# Pairing a minibinder with the strands and helices of a DUF4157 protein

An exposed strand edge poses a chemical problem: its backbone needs hydrogen-bond partners, and any chain that supplies them must also fit its side chains against whatever lies alongside. In this target, a DUF4157 domain-containing protein from Alphaproteobacteria, those surroundings included helices bearing both greasy and charged groups. All structures and outcomes here came from computation, not experiment.

Target sequence: MWIPTGLTVADENYHLKTNTKIYSLGHNRYCAVLKSANLFIGYRNIDVYVSNKYMPGSCEHESIMNHENIHVQIFRDTLYKHAFGIEKAIRQRAKRIGPVYLRSADAAANKIERLLDAQIRPLFKRMSQDITRKNARIDTKSNYRREQAMCSNW

Starting 66-residue minibinder: MVELEKVLSLGEQNRIVIDLNIEKYTKELQKEFKKLGYNAKPKDYPKDSLSGRRKLKAGFPVEVDD

In silico complex, binder last:
């Protein structure tokens, strides 16, 4: 039987803000161009939970914390690993978003926003997949048994 | 029932801000529209409607005898 003793939860997110220049051309015609963008990416929170069966200072509590702190480190390191590539890709995409012509200012600004998001969303997914893969490296049954064997009051 | 208690919470310090400023098309378009007789000045139109979220979990179970 496998019983949970520790858990790390990361609320990973991104948030895109844009500023678009809109030209009113008359007759319900608008031209939109991207002026600036601001991307926040990372975690709203990373939370670690430990079973209340194990008191702080016990061998077991320390073993659980050591394991979960490796997950925290993986979340942090993986964010920084991907951040430079994400910035480069989004900067290149933003430079190639040309003028958009539509019949409403809001629709034109929305189109600009969605064009940039189409670049961001798969990169965010790729980062999430990399995190999952790296966390799985320490979440094997053989590693769990090795770590469990370090203490005797589970 | 095992009860997991929150012992650590790490928030805003694990967040990266990427800022981009794209000026290329604004200047070129202003010149082009002026040549065509459009006197419209561009207006800023901020948008803040797109985001993505994933909740990722990883844990530590132990094996116990039945």
């Amino acid at each position: 039987m496998w019983i949970p003793t520790g858990l790390t939860v990361a609320d990973e997110n991104y948030h895109l803000k844009t500023n678009t220049k809109i030209y009113s051309l008359g007759h319900n015609r608008y031209c939109a161009v991207l002026k600036s963008a601001n991307l926040f990416i990372g975690y709203r929170n990373i939370d670690v939970y430990v079973s209340n069966k194990y008191m702080p200072g016990s061998c077991e509590h320390e073993s659980i914390m050591n394991h979960e702190n490796i997950h925290v480190q993986i979340f942090r390191d993986t964010l920084y690993k991907h951040a430079f590539g994400i910035e480069k890709a989004i900067r290149q995409r933003a430079k190639r978003i040309g003028p958009v012509y539509l019949r409403s200012a809001d629709a034109a600004a929305n189109k600009i926003e969605r064009l940039l998001d189409a670049q961001i969303r798969p990169l965010f997914k790729r980062m999430s997949q990399d995190i999952t893969r790296k966390n799985a490296r320490i979440d094997t049954k053989s590693n769990y048994r090795r770590e469990q064997a370090m203490c005797s009051n589970w | 029932m095992v009860e997991l208690e929150k012992v650590l919470s790490l928030g805003e310090q694990n967040r990266i801000v990427i800022d981009l400023n794209i000026e290329k098309y604004t200047k070129e378009l202003q010149k082009e529209f002026k040549k065509l007789g459009y006197n419209a000045k561009p207006k800023d139109y901020p948008k803040d409607s797109l985001s993505g979220r994933r909740k990722l979990k990883a844990g530590f179970p132990v094996e116990v005898d039945d």

The binder met the target through three strands, a helix and loops. Each trial modified the current lead, initially this starting design. Residues below belong to the binder unless marked as the target's.

## The first two strands and neighboring loops

In trial 1, L8I+L50P weakened the predicted association relative to the current lead. Ile8 kept the first strand's contacts with target Val48 and added target Met65. Loop residue Leu50 had bonded to target Leu16 and rested against target Glu113, Arg114 and Asp117. Proline, which lacks a backbone NH, lost all of this, making it the likelier cause.

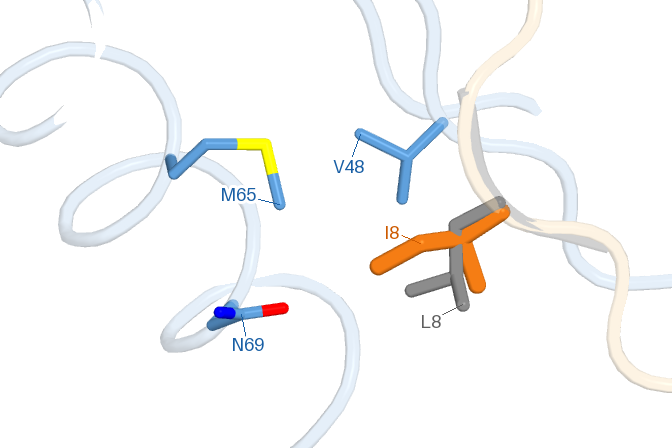
L8I is shown with the old side chain gray, the new orange, and target Val48, Met65 and Asn69 blue. These views use one predicted model apiece and draw its polar contacts as dashes; only those that persist from model to model count as bonds in the text.

In trial 2, I18H+K47H seemed strongly unfavorable to predicted binding. His18 gave up the first strand's pairing and hydrophobic contact with target Leu39. In the second strand, His47 stayed paired but lost lysine's salt bridge to target Asp106 and hydrogen bond to target Asn110. Either loss could have mattered.

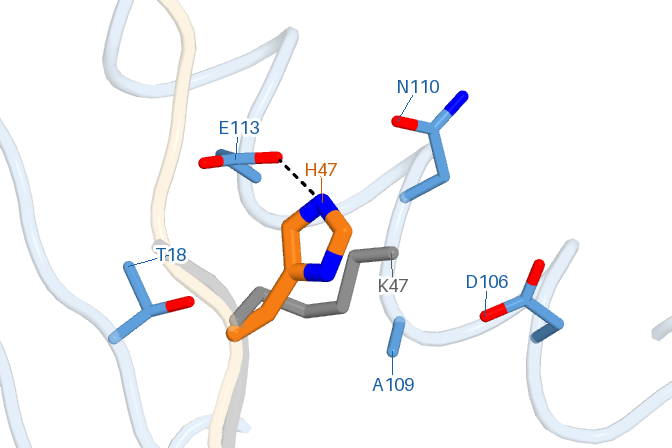
K47H is shown with target Thr18, Asp106, Asn110 and Glu113.

When trial 3 put L4E+Y45I into the binder, predicted affinity held. Glu4 traded leucine's packing partners for target Tyr49. Ile45 lost tyrosine's hydrogen bond to target Asp106 but still lay against target Ile22, Ala105 and Ala109, suggesting that the hydroxyl was dispensable.

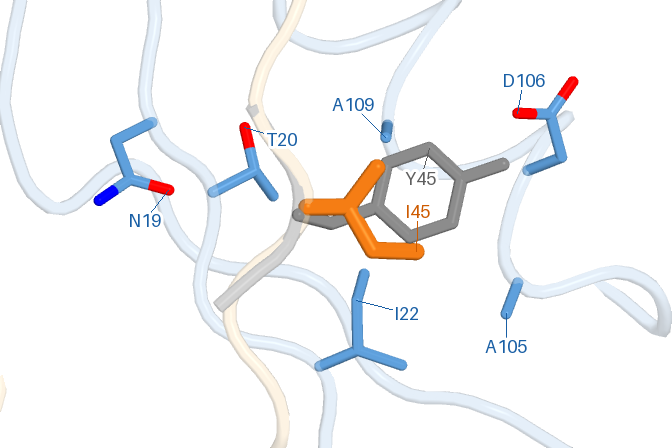
Y45I is shown with target Ile22, Ala105, Asp106 and Ala109.

The expected effect of V7G+L50N on affinity, in trial 4, was severely detrimental. Gly7 kept its backbone bond but had no side chain to cover target Val48, Val50 and Met65. Short, polar Asn50 left the target helix around Glu113. Both changes probably cost useful packing.

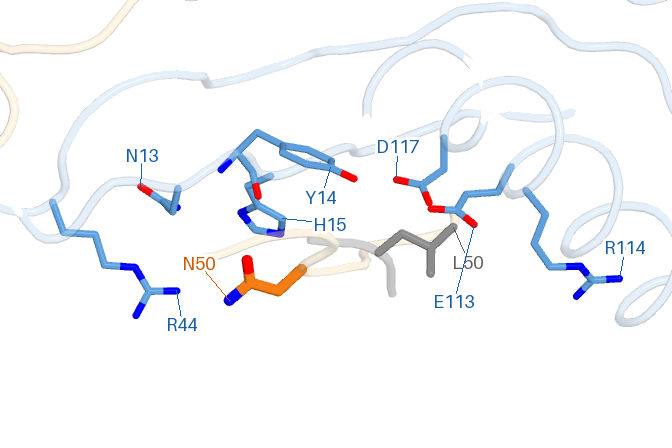
L50N is shown with target His15, Glu113, Arg114 and Asp117.

## The third strand, second strand and loops

For D48V+E63Q, trial 5, the computed change in binding was a decrease. In the loop, Val48 could not keep aspartate's hydrogen bond to target His15. In the third strand, neutral Gln63 lost the salt bridge to target Arg145 and a backbone bond to target Gln148.

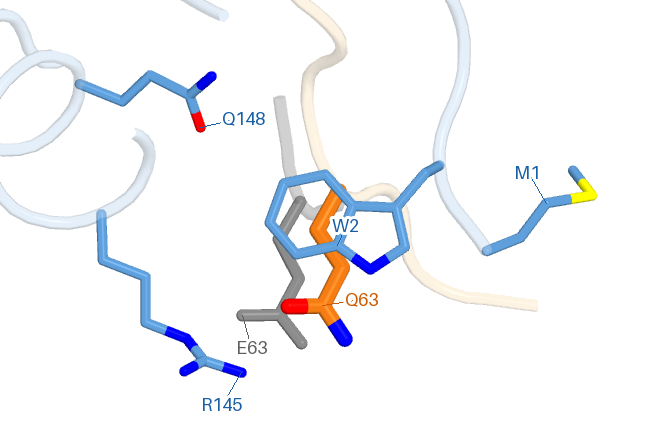
E63Q is shown with target Trp2, Arg145 and Gln148.

In trial 6, K43P+E63D greatly weakened the modelled association relative to the current lead. Pro43 retained a backbone bond with target Ile22, and the shorter Asp63 still reached target Arg145, though its bond to target Gln148 disappeared. These modest changes did not explain so large a drop.

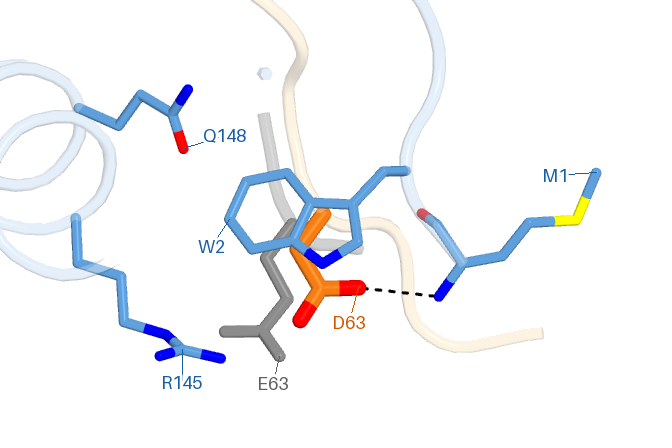
E63D is shown with target Met1, Trp2, Arg145 and Gln148.

In trial 7, I22P+L50R appeared inconsequential for predicted binding. Loop residue Pro22 lost its backbone bond with target Lys35. Arg50 preserved leucine's contacts and formed a salt bridge with target Asp117, although it approached the like charge of target Arg114. Its long aliphatic stem may have replaced leucine as proline and asparagine could not.

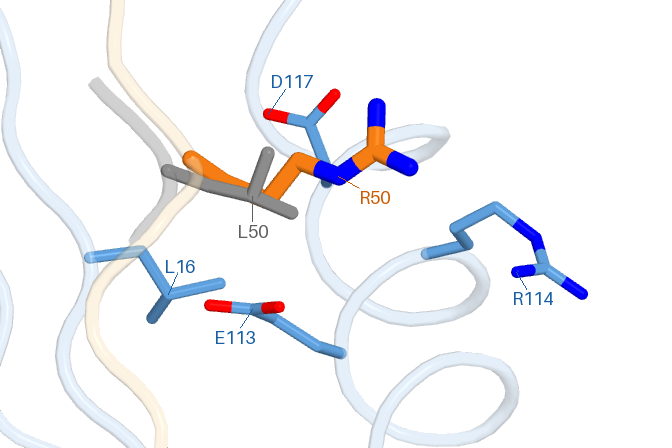
L50R is shown with target Leu16, Glu113, Arg114 and Asp117.

When L56Y+A58I entered the third strand in trial 8, expected affinity stayed about level. Tyr56 remained against target Phe75 and Ile131 and added a hydrogen bond to target Glu12, while Ile58 newly reached target Phe75. There was apparently room for larger side chains, but no net reward.

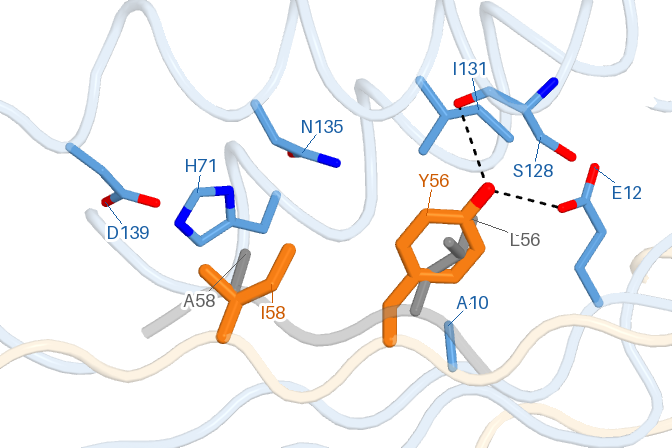
L56Y+A58I is shown with target Glu12, His71, Ile131 and Asn135.

In trial 9, E3D+D48S had essentially no expected effect on affinity. Asp3 lost a side-chain hydrogen bond to target Asn52 but kept the backbone one. Ser48 preserved the bond to target His15 that valine had lost, suggesting that a small polar group sufficed. No substitution so far had been carried forward.

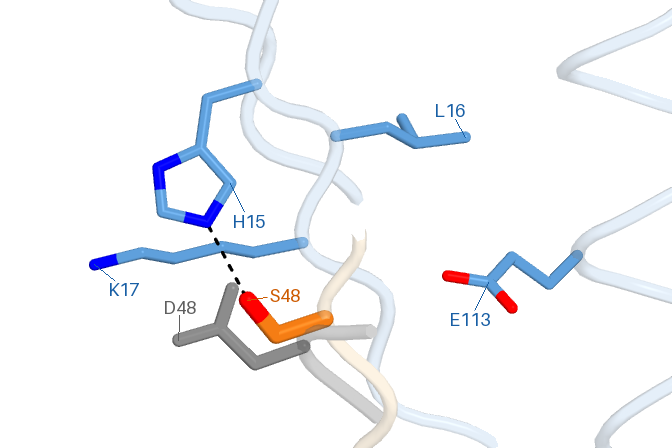
D48S is shown with target His15, Leu16, Lys17 and Glu113.

## Strand pairing and the binder's helix

For P42D+V62I, trial 10, the predicted change in binding was an increase, and this design became the current lead. Asp42 kept proline's packing and added a salt bridge to target Lys21. Ile62 placed a larger hydrophobic group against valine's partners, target Thr5, Gln148 and Trp154. The first strand also shifted its register, meaning which residues faced each other: Glu12 now paired with target Tyr43 and formed a salt bridge with target Arg76, while Ile18 left target Leu39. No single change could be credited.

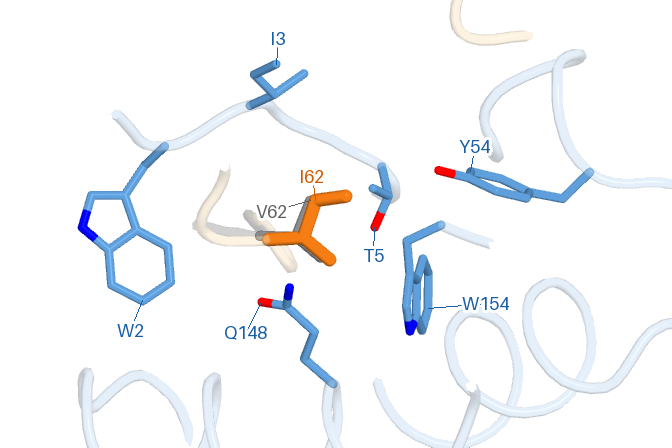
V62I is shown with target Ile3, Thr5, Gln148 and Trp154.

Relative to this new lead, A58Q+D66G sharply weakened the predicted association in trial 11. Gln58 kept alanine's contacts with target Thr8, His71 and Asn135, and terminal Asp66 had only grazed target Met1. Local contacts thus explained little, although Glu12 ceded target Tyr43 to Asn14, its original partner.

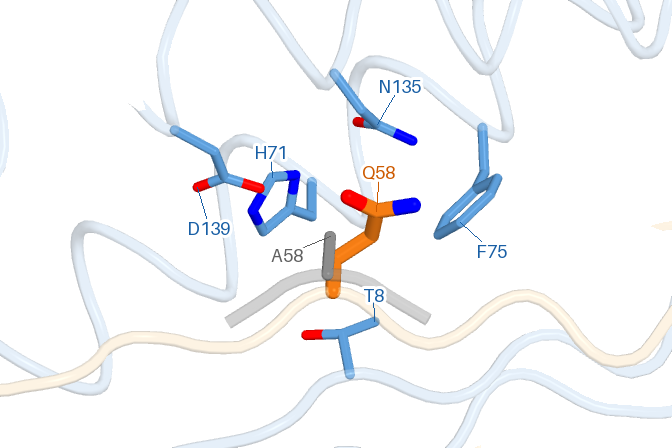
A58Q is shown with target Thr8, His71, Phe75 and Asn135.

In trial 12, Q13R+F33Q seemed unfavorable to modelled binding. Arg13 exchanged hydrogen bonds to target Asn13 and Tyr43 for contact with target Phe40. In the helix, Phe33 had nestled against target Tyr23, Leu25 and Cys31, whereas Gln33 only bonded to the backbone of target Ser24, probably a poor trade.

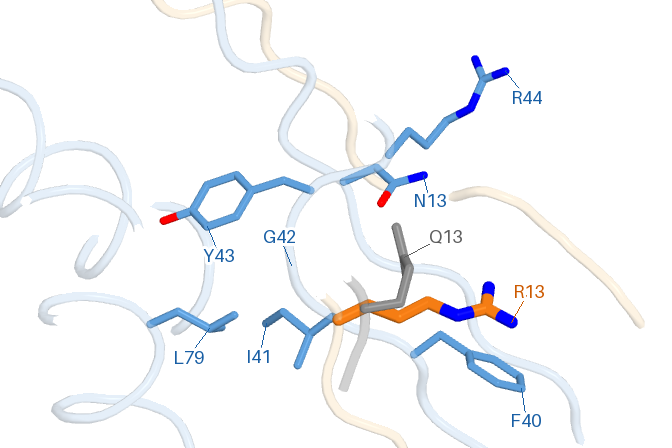
Q13R is shown with target Asn13, Phe40, Gly42 and Tyr43.

When trial 13 introduced G59Y+P61V, predicted affinity fell steeply. Both third-strand residues gained packing, including against target Pro4, but position 59 lost its backbone bond to target His67. Glycine and proline may have supported a backbone shape that the added contacts could not compensate for losing.

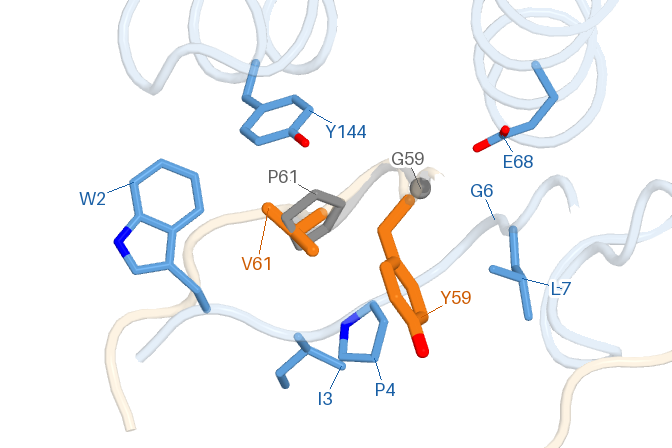
G59Y+P61V is shown with target Trp2, Pro4, Leu7 and Tyr144.

The computed effect of Y45V+I62Q on affinity, in trial 14, was strongly detrimental. Val45 lost contact with target Asp106 and also target Ala105, which isoleucine had retained. Gln62 kept its neighbors and bonded to target Tyr54, but placing an amide against target Trp154 may have carried a desolvation cost. Glu12 again lost its pairing.

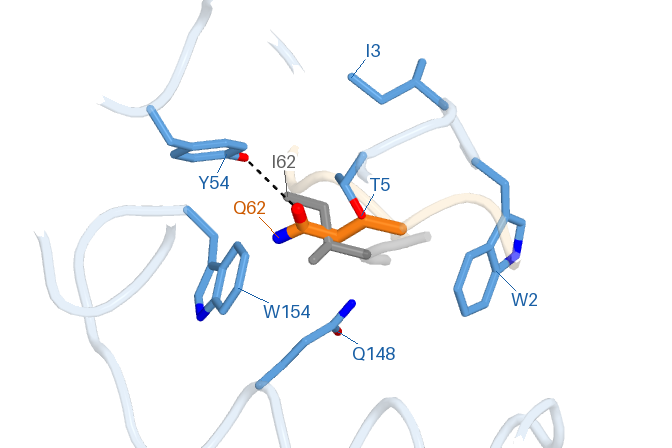
I62Q is shown with target Thr5, Tyr54, Gln148 and Trp154.

For Q30I+K43Y, trial 15, the modelled change in binding was an increase, and both substitutions joined the current lead. In the helix, Ile30 touched target Tyr23 as glutamine had. Tyr43 kept lysine's backbone bond with target Ile22 and added packing against it. More hydrophobic cover on this target strand plausibly helped, though neither substitution was tested alone.

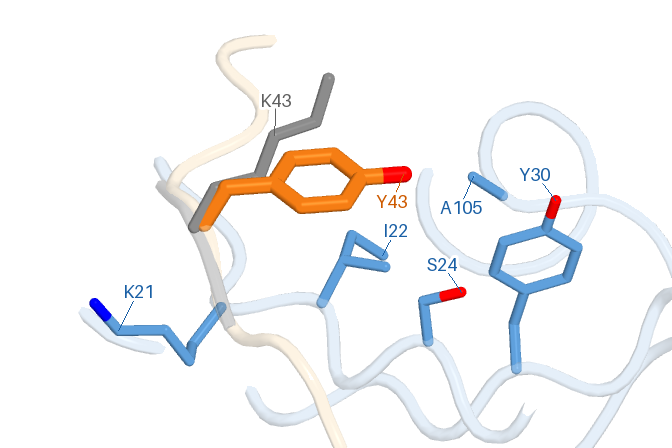
K43Y is shown with target Lys21, Ile22, Ser24 and Tyr30.

In trial 16, F33Y+K41L appeared highly unfavorable to predicted binding. Tyr33 gained a hydrogen bond to target Tyr101 but left target Tyr23 and Leu25, as glutamine had. In the second strand, Leu41 lost the backbone pairing with target Ser24. Glu12 also lost its pairing and salt bridge, so several causes were possible.

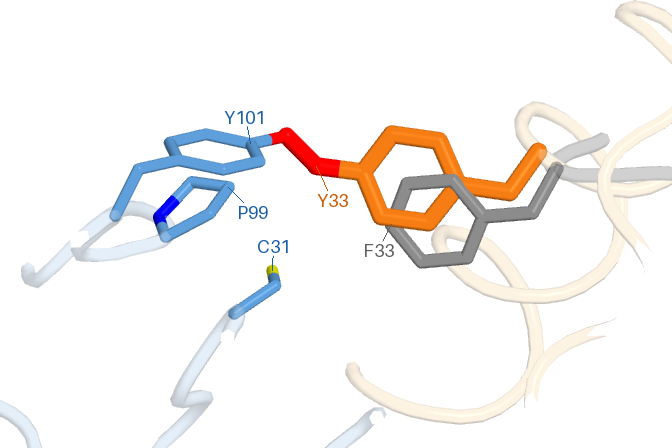
F33Y is shown with target Cys31, Pro99 and Tyr101, the old binder overlaid on the new pose.

When trial 17 brought in L10E+D44M, expected affinity dropped sharply. Glu10 stopped packing against target Ile46 and formed a salt bridge with target Arg76, while Glu12 lost its own. Uncharged Met44 forfeited aspartate's salt bridges to target Lys21 and Lys35. The new charge pair apparently could not offset those losses.

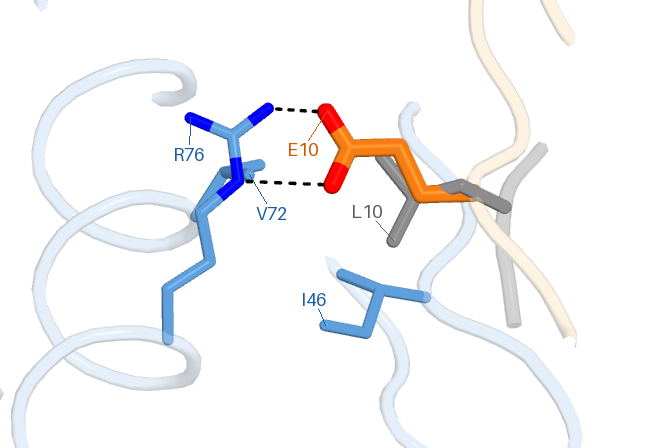
L10E is shown with target Ile46, Val72 and Arg76.

## The whole interface

The best design came from trial 15 and carried Q30I+P42D+K43Y+V62I. It was predicted to bind far better than the start, with a confidently modelled interface.

Final sequence: MVELEKVLSLGEQNRIVIDLNIEKYTKELIKEFKKLGYNAKDYDYPKDSLSGRRKLKAGFPIEVDD

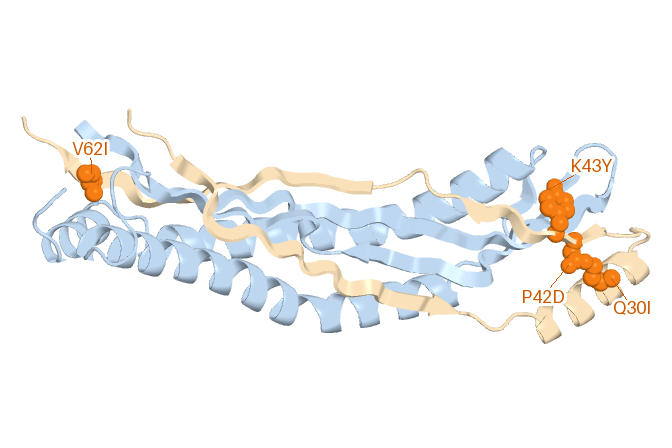
The final complex is shown with the target pale blue, the binder pale orange, and the side chains of Q30I+P42D+K43Y+V62I as orange spheres.

The predictions favored three well-paired binder strands, with Glu12 facing target Tyr43 and Arg76. Because substitutions came in pairs, preferences at single positions remained inferences. Hydrophobic side chains suited positions 7, 10, 18, 30 and 62, with phenylalanine at 33 and tyrosine at 43. Position 45 accepted tyrosine or isoleucine, and position 50 leucine or arginine. Phe60 was extensively engaged but never varied. Favored charges complemented the target: acids at 42 and 44 beside its Lys21, lysine at 47 beside its Asp106, and glutamate at 63 beside its Arg145.

The predictions argued against stripping hydrophobic anchors or giving them polar groups, placing proline or asparagine at 50, and replacing Gly59 and Pro61 together. They favored additions that preserved the packing and backbone bonds already made at the substituted position.